Interviewer: The target is CsuC, a bacterial chaperone involved in pilus assembly, and the binder is a nanobody.

Target sequence: MKIFTKALFLSLFTLLPSAALCGQLTVSPLIMKMSPSQPNAAYKLKNGSSQDGFYQIQLFAWEQGDDGENRLLQQDDLIITPPVTLIPGNEEQLVRVIQKNPQPSDSEKSYRLVISEVPDTESDQGANLKVLLRMSLPLFVGTPEQNHTLSVSLQDGTLRIRNTGTAHARVSNAYWQAPNQDKKFAIQEGLVGYVLPGRELLLPIETVPAESTVASFSASINGTPFTLLVKDSPK

Starting nanobody: EVQLVESGGGLVQPGRSLTLSCAASGFTVSDYLMGWYRQAPGKQRELVAAIQGGKTGYADSVKGRFTISRDNAKNSIYLQMNSLRPEDTALYYCAAFDTSPFPDYWGQGTQVTVSS

This is the structural model for those sequences.
Amino acid sequence: MKIFTKALFLSLFTLLPSAALCGQLTVSPLIMKMSPSQPNAAYKLKNGSSQDGFYQIQLFAWEQGDDGENRLLQQDDLIITPPVTLIPGNEEQLVRVIQKNPQPSDSEKSYRLVISEVPDTESDQGANLKVLLRMSLPLFVGTPEQNHTLSVSLQDGTLRIRNTGTAHARVSNAYWQAPNQDKKFAIQEGLVGYVLPGRELLLPIETVPAESTVASFSASINGTPFTLLVKDSPK
Amino acid sequence: EVQLVESGGGLVQPGRSLTLSCAASGFTVSDYLMGWYRQAPGKQRELVAAIQGGKTGYADSVKGRFTISRDNAKNSIYLQMNSLRPEDTALYYCAAFDTSPFPDYWGQGTQVTVSS
């Protein structure tokens, strides 16, 4: 009875969901999904500090380059309001996202909401070093018919995870296996990265035993386990 | 109906000072979050300073050099720019934001050029 109660109590603390905690600001949701048929959404920003805070809110188009590099670009598809706000201590502010011209597209569109703390003169004149908040949160506009389609190849010790689908893939808890073996070789626990439609994620494999062949790649993709056969790369 | 008109821009030498003004019509500046933004050639528009009620906030790049203020009687805001640097060269915009949704209001901008 006591051991079961303690285990349940510990499990409850470890299972408690938390909103993003960056400095004292809490933002929900952490990942925003919108559709052309639901063109309006809102974030809730909660100032968990007792001090008033200015925050800048920006919304960028999110692009991945051919080598998996992330870029934030100006965009005119979405309106964010307000783009700057004062949130009193222990209070909340809604930040709205509105699609200017909601239209279906062939592929999901990807964006980043960037929330930055704007320091005031008085708090910065103190003797203490202050770490300013900056958060970058994904926002996607798409439909349920849009899905990822992943393939994996190995070239020069690097796994190339290509998404030929129409929606993003959030990759986490990645490992590889050799042919006909149950042993799992961890690549990365937790978030590995995103693969946007038409893009690739590059994962260097630090160590492959000389006698081993990488046959499969496994990861959680958008919260669902997947195993993919690794294609032989042409020279 | 709603207008924001910036003035006071110009060419100025590094280390000098300049004051920008923004006159508002069609609304009361004390009812809004007011801000100054700037955009240099080839760069994104960035927040410079904001004011609401008795609170002010500044971008890190201008903190300690720039001061935003509000004159409710003139329905205007100001940006005092001290110790100007070439990096401060930009088109400066006045803006007003409701803490409720829409609309945002923007001025046409006033050019500040800092060069020797």

Where do they meet?

Designer: Every complex here is a model, and every outcome is predicted from it rather than measured. Numbering each chain sequentially, the nanobody covers target strands carrying F54, V84 and L86. CDR2 reaches the target's P119 loop, and CDR3 lies near target T81 and R96.

Interviewer: What does K55R/G57A/F102Y do?

Designer: It is expected to reduce affinity greatly. Originally, CDR2's K55 pairs with target D52, G57 grazes target F54, and CDR3's F102 rests against target I79, T81 and I98. The variant has no reliable pose, so the cause is unclear. The start remains the current lead.

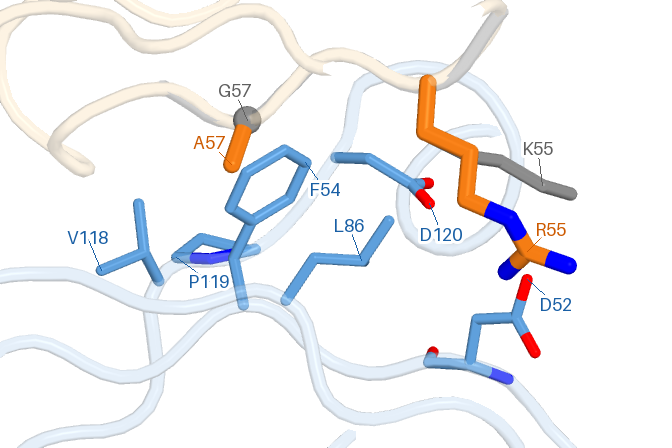
K55R/G57A overlaid on the earlier pose near target D52 and F54, with old side chains gray, new ones orange and target residues blue. Each close-up shows one of several predicted models, with close polar atoms joined by dashes; a bond that most other predictions lack is treated as absent in the text.

Interviewer: And G57P/S100R/P101R?

Designer: This step is expected to reduce affinity and is dropped. Binder S100 has no steady partner, while P101 leans on target R96. Exchanging prolines may disturb both loops, but the variant cannot be placed confidently.

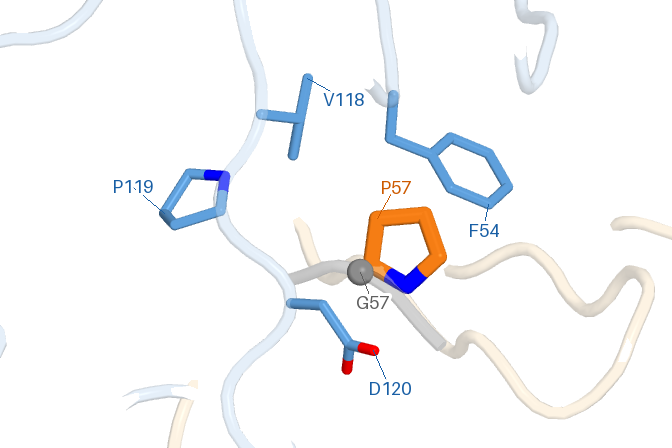
G57P beside target F54, V118, P119 and D120.

Interviewer: What about T99S/P101D/F102E, all in CDR3?

Designer: A large reduction in affinity is expected, so the start stays. Binder T99 only brushes target Q93. Acids might seem suited to target R96, but glutamate replaces a ring lying against two isoleucines, probably a poor trade. No dependable pose confirms that.

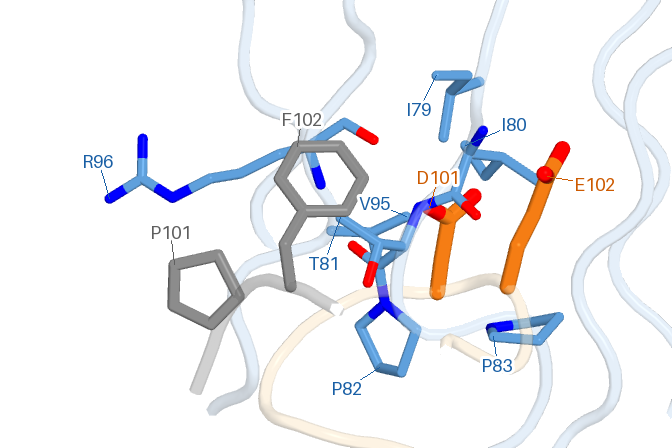
F102E/P101D overlaid on the earlier pose near target I79, T81 and R96.

Interviewer: How does G54D/P101R/F102Y fare?

Designer: It is expected to enhance affinity greatly and becomes the current lead. Binder position 54 has no steady contact either way, R101 only skims target R96, and Y102 keeps phenylalanine's partners. Elsewhere, binder T99 gains packing with target P82, S100's backbone hydrogen-bonds to target R96, and D104 to target T81, while Q44 loses its bond to target Q74. CDR3 may settle better, though no single mutation can take credit.

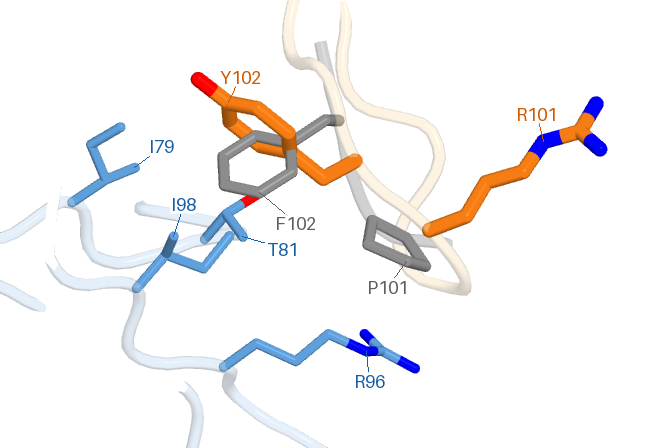
F102Y/P101R with target I79, T81, R96 and I98.

Interviewer: From there, K55R/G57A/S100K?

Designer: These are expected to enhance affinity, and all carry forward. R55 keeps the salt bridge to target D52 and adds target D120 and E122. A57 nestles against target F54, V118 and D120, plausibly filling space glycine leaves empty. K100 gives up the backbone bond to target R96. Two of these mutations also appear in the first step, so context seems to matter.

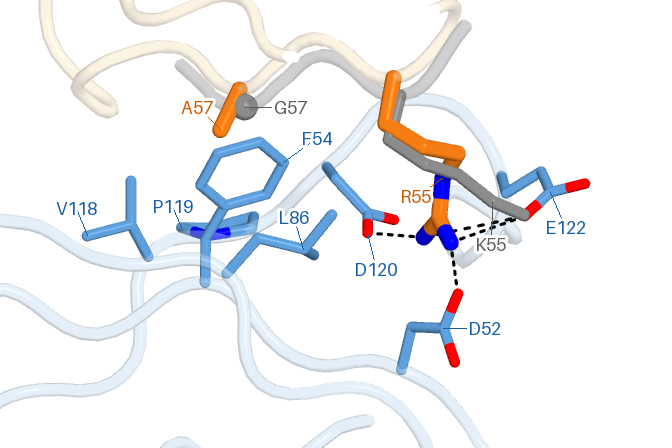
K55R/G57A among target D52, F54, V118, D120 and E122.

Interviewer: What happens with A50R/R55L/Y58V in CDR2?

Designer: Expected affinity is sharply reduced, and the current lead stands. There, A50 touches target F54, R55 meets the acidic cluster, and Y58 bonds backbone to backbone with target P119 while resting on target T121. Crowding and lost charge pairing are plausible causes, but the new pose is uncertain.

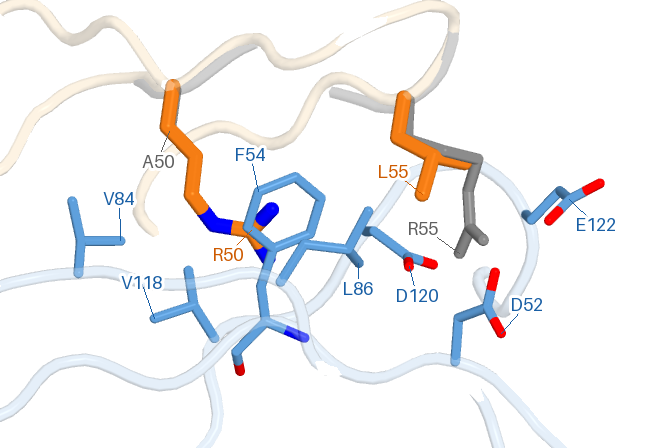
R55L/A50R overlaid on the earlier pose near target D52, F54, D120 and E122.

Interviewer: And A57V/Y102N/D104E?

Designer: This is also expected to reduce affinity greatly and is discarded. It enlarges the side chain facing target F54, removes the ring beside target I79 and I98, and lengthens the acid bonded to target T81. Any of these could matter, and no trustworthy pose emerges.

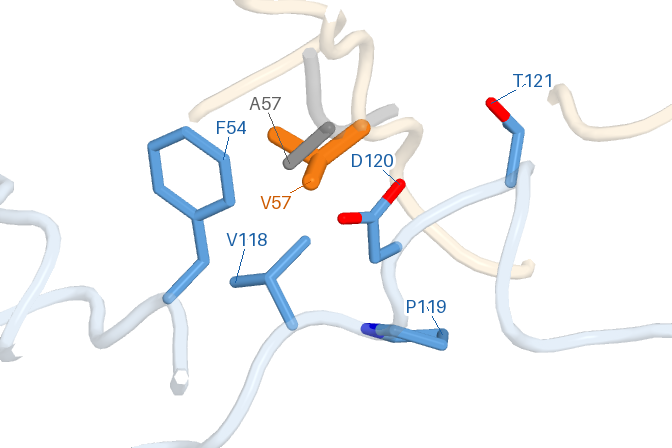
A57V near target F54, V118 and D120.

Interviewer: What does R55K do alone?

Designer: Predicted affinity is about unchanged, so R55 stays. Lysine still lies against target F54 and L86 but bridges only to target E122. Arginine's additional salt bridges therefore seem dispensable.

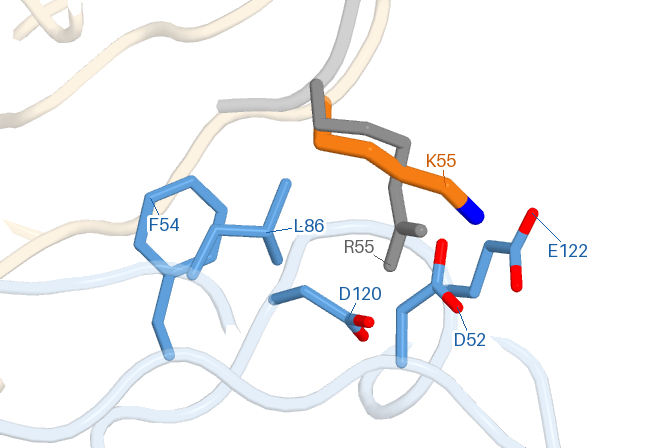
R55K with target D52, F54, L86, D120 and E122.

Interviewer: And Y102F alone?

Designer: It is expected to leave affinity much the same, and Y102 is retained. Phenylalanine keeps target T81 and I98, losing target I79. The hydroxyl apparently contributes little here.

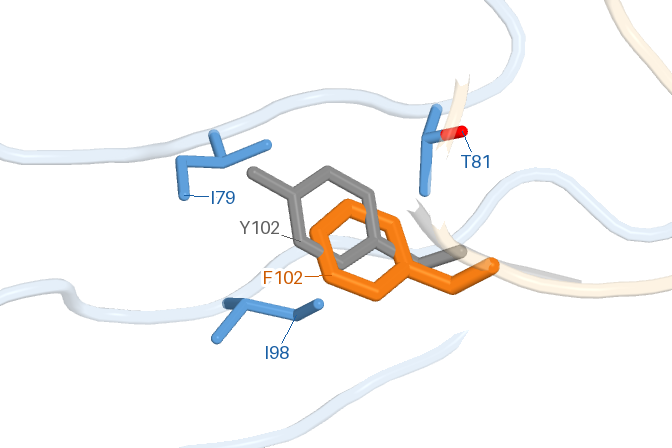
Y102F beside target I79, T81 and I98.

Interviewer: How about D54S/T99S/Y102E?

Designer: Reduced affinity is expected, so none is kept. Binder position 54 still lacks a steady partner. S99 keeps a backbone bond to target Q93 but loses target P82, and E102 abandons the ring's packing, merely grazing target R96. Lost nonpolar contact is a likely cost.

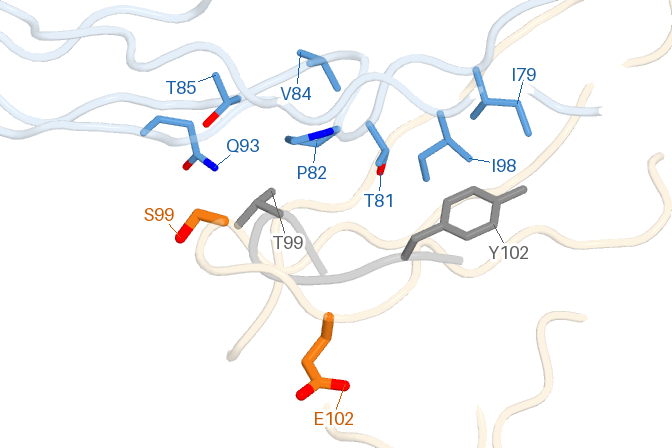
T99S/Y102E near target T81, P82, Q93 and I98.

Interviewer: What of R101S/Y102P/D104F?

Designer: This step is expected to reduce affinity severely and is set aside. S101 and P102 scarcely reach the target. F104 trades a hydrogen bond to target T81 for packing along target I80 through P83, which apparently cannot offset the losses.

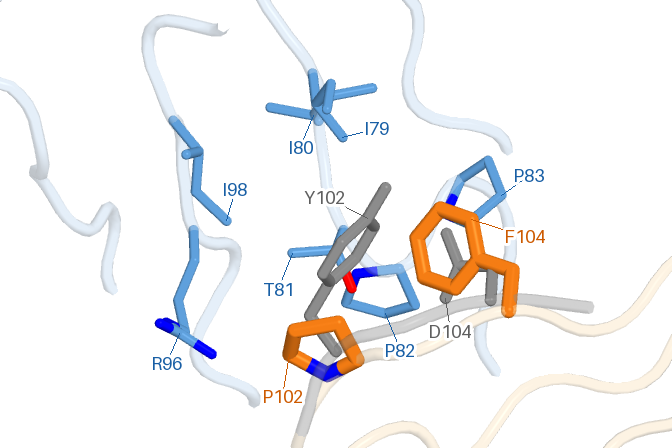
D104F/Y102P with target I79 through P83, R96 and I98.

Interviewer: And P103L, in CDR3?

Designer: It is expected to enhance affinity and joins the current lead. Neither residue contacts the target steadily, but the neighbors shift. Binder T99 gains packing with target T85 and another hydrogen bond to target Q93. Y102 leaves target I79 and I98, now lying against target T81, P82, L94 and R96 and bonding to L94's backbone. Removing proline may let the loop fit better.

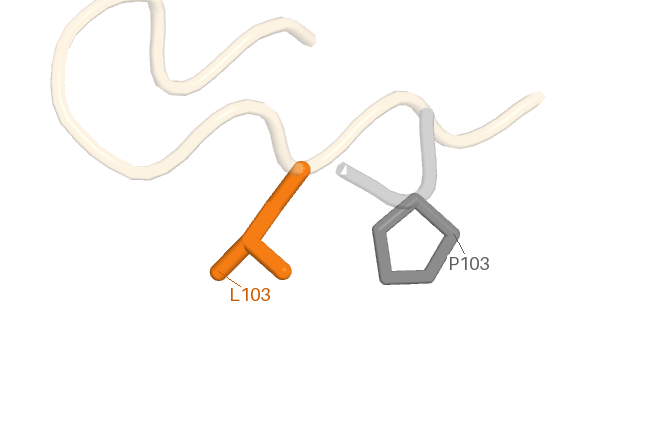
P103L, with no target residue close enough to draw.

Interviewer: What follows from R55K/T99S/Y102E?

Designer: Affinity is expected to be greatly reduced, leaving the current lead in place. K55 makes no salt bridges, and S99 loses its bonds to target Q93. E102 does pair with target R96, but that seems poor compensation for tyrosine's broader contact.

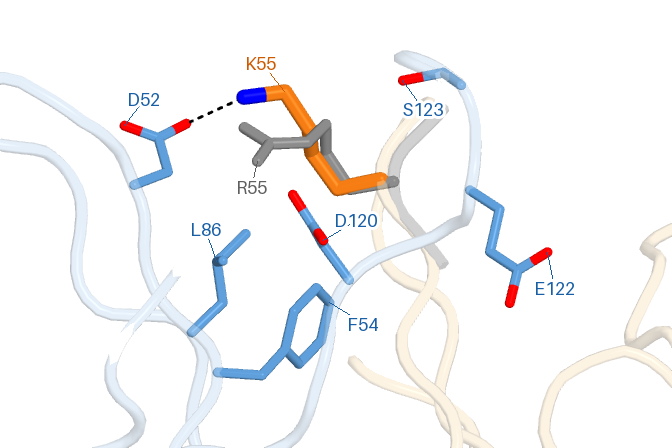
R55K near target D52, F54, L86, D120 and E122.

Interviewer: And D54R/A57I/Y102G?

Designer: These mutations are expected to reduce affinity and are not adopted. R54 finds no steady partner, I57 still meets target F54 and V118, and G102 loses the ring's contacts. Binder Q44, L47 and A50 lose packing too, suggesting a wider shift.

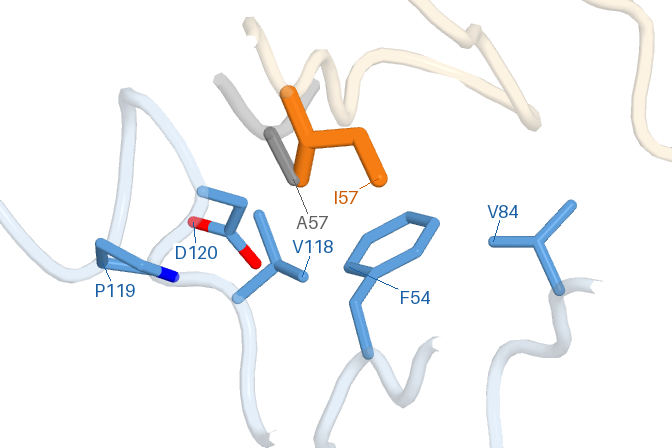
A57I beside target F54, V84, V118 and D120.

Interviewer: What about T56H/A57L/Y102M?

Designer: A steep reduction in affinity is expected, so the current lead holds. H56 swaps threonine's hydrogen bonds with target T121 for bonding to target E122. L57 keeps target F54 and V118, and M102 still lies against target T81, L94 and R96. Binder Q44, L47 and A50 again lose packing, so bulk at position 57 may wedge the surfaces apart.

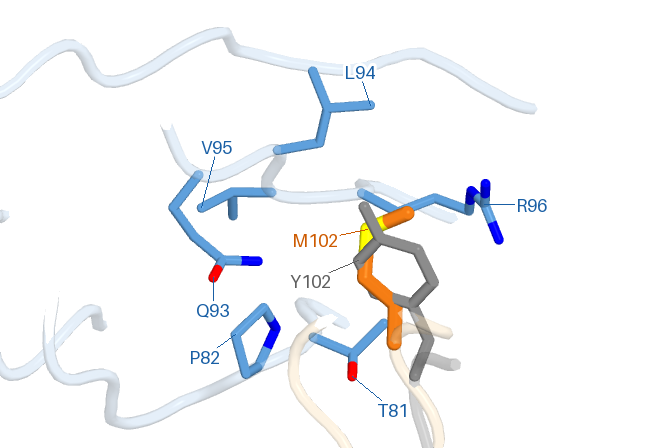
Y102M with target T81, L94, V95 and R96.

Interviewer: Which design is best overall?

Designer: The one carrying G54D/K55R/G57A/S100K/P101R/F102Y/P103L. Together these are expected to enhance affinity greatly over the start, and the interface is confidently modeled.

Final sequence: EVQLVESGGGLVQPGRSLTLSCAASGFTVSDYLMGWYRQAPGKQRELVAAIQGDRTAYADSVKGRFTISRDNAKNSIYLQMNSLRPEDTALYYCAAFDTKRYLDYWGQGTQVTVSS

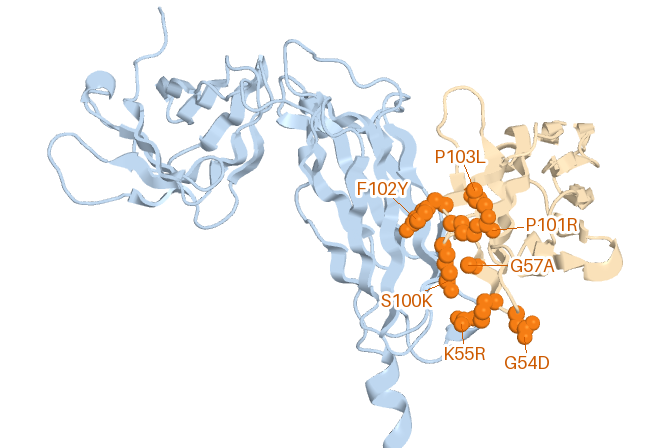
The whole final complex, target pale blue and binder pale orange, with side chains that differ from the start as orange spheres.

Interviewer: So what does this target want from a binder?

Designer: The predictions favor nonpolar cover over target F54, P83, V84 and V118, supplied by binder L33, L47, A50, A57 and F97. In CDR2, they favor arginine or lysine at 55, facing the target's acids, with T56 and Y58 bonding to the backbone of target T121 and P119. In CDR3, they favor an aromatic ring at 102, T99 and D104 bonding to target Q93 and T81, and leucine over proline at 103.

They disfavor losing that ring, enlarging binder position 57 beyond alanine, or sacrificing those hydrogen bonds, though each warning rests on mutations made in combination.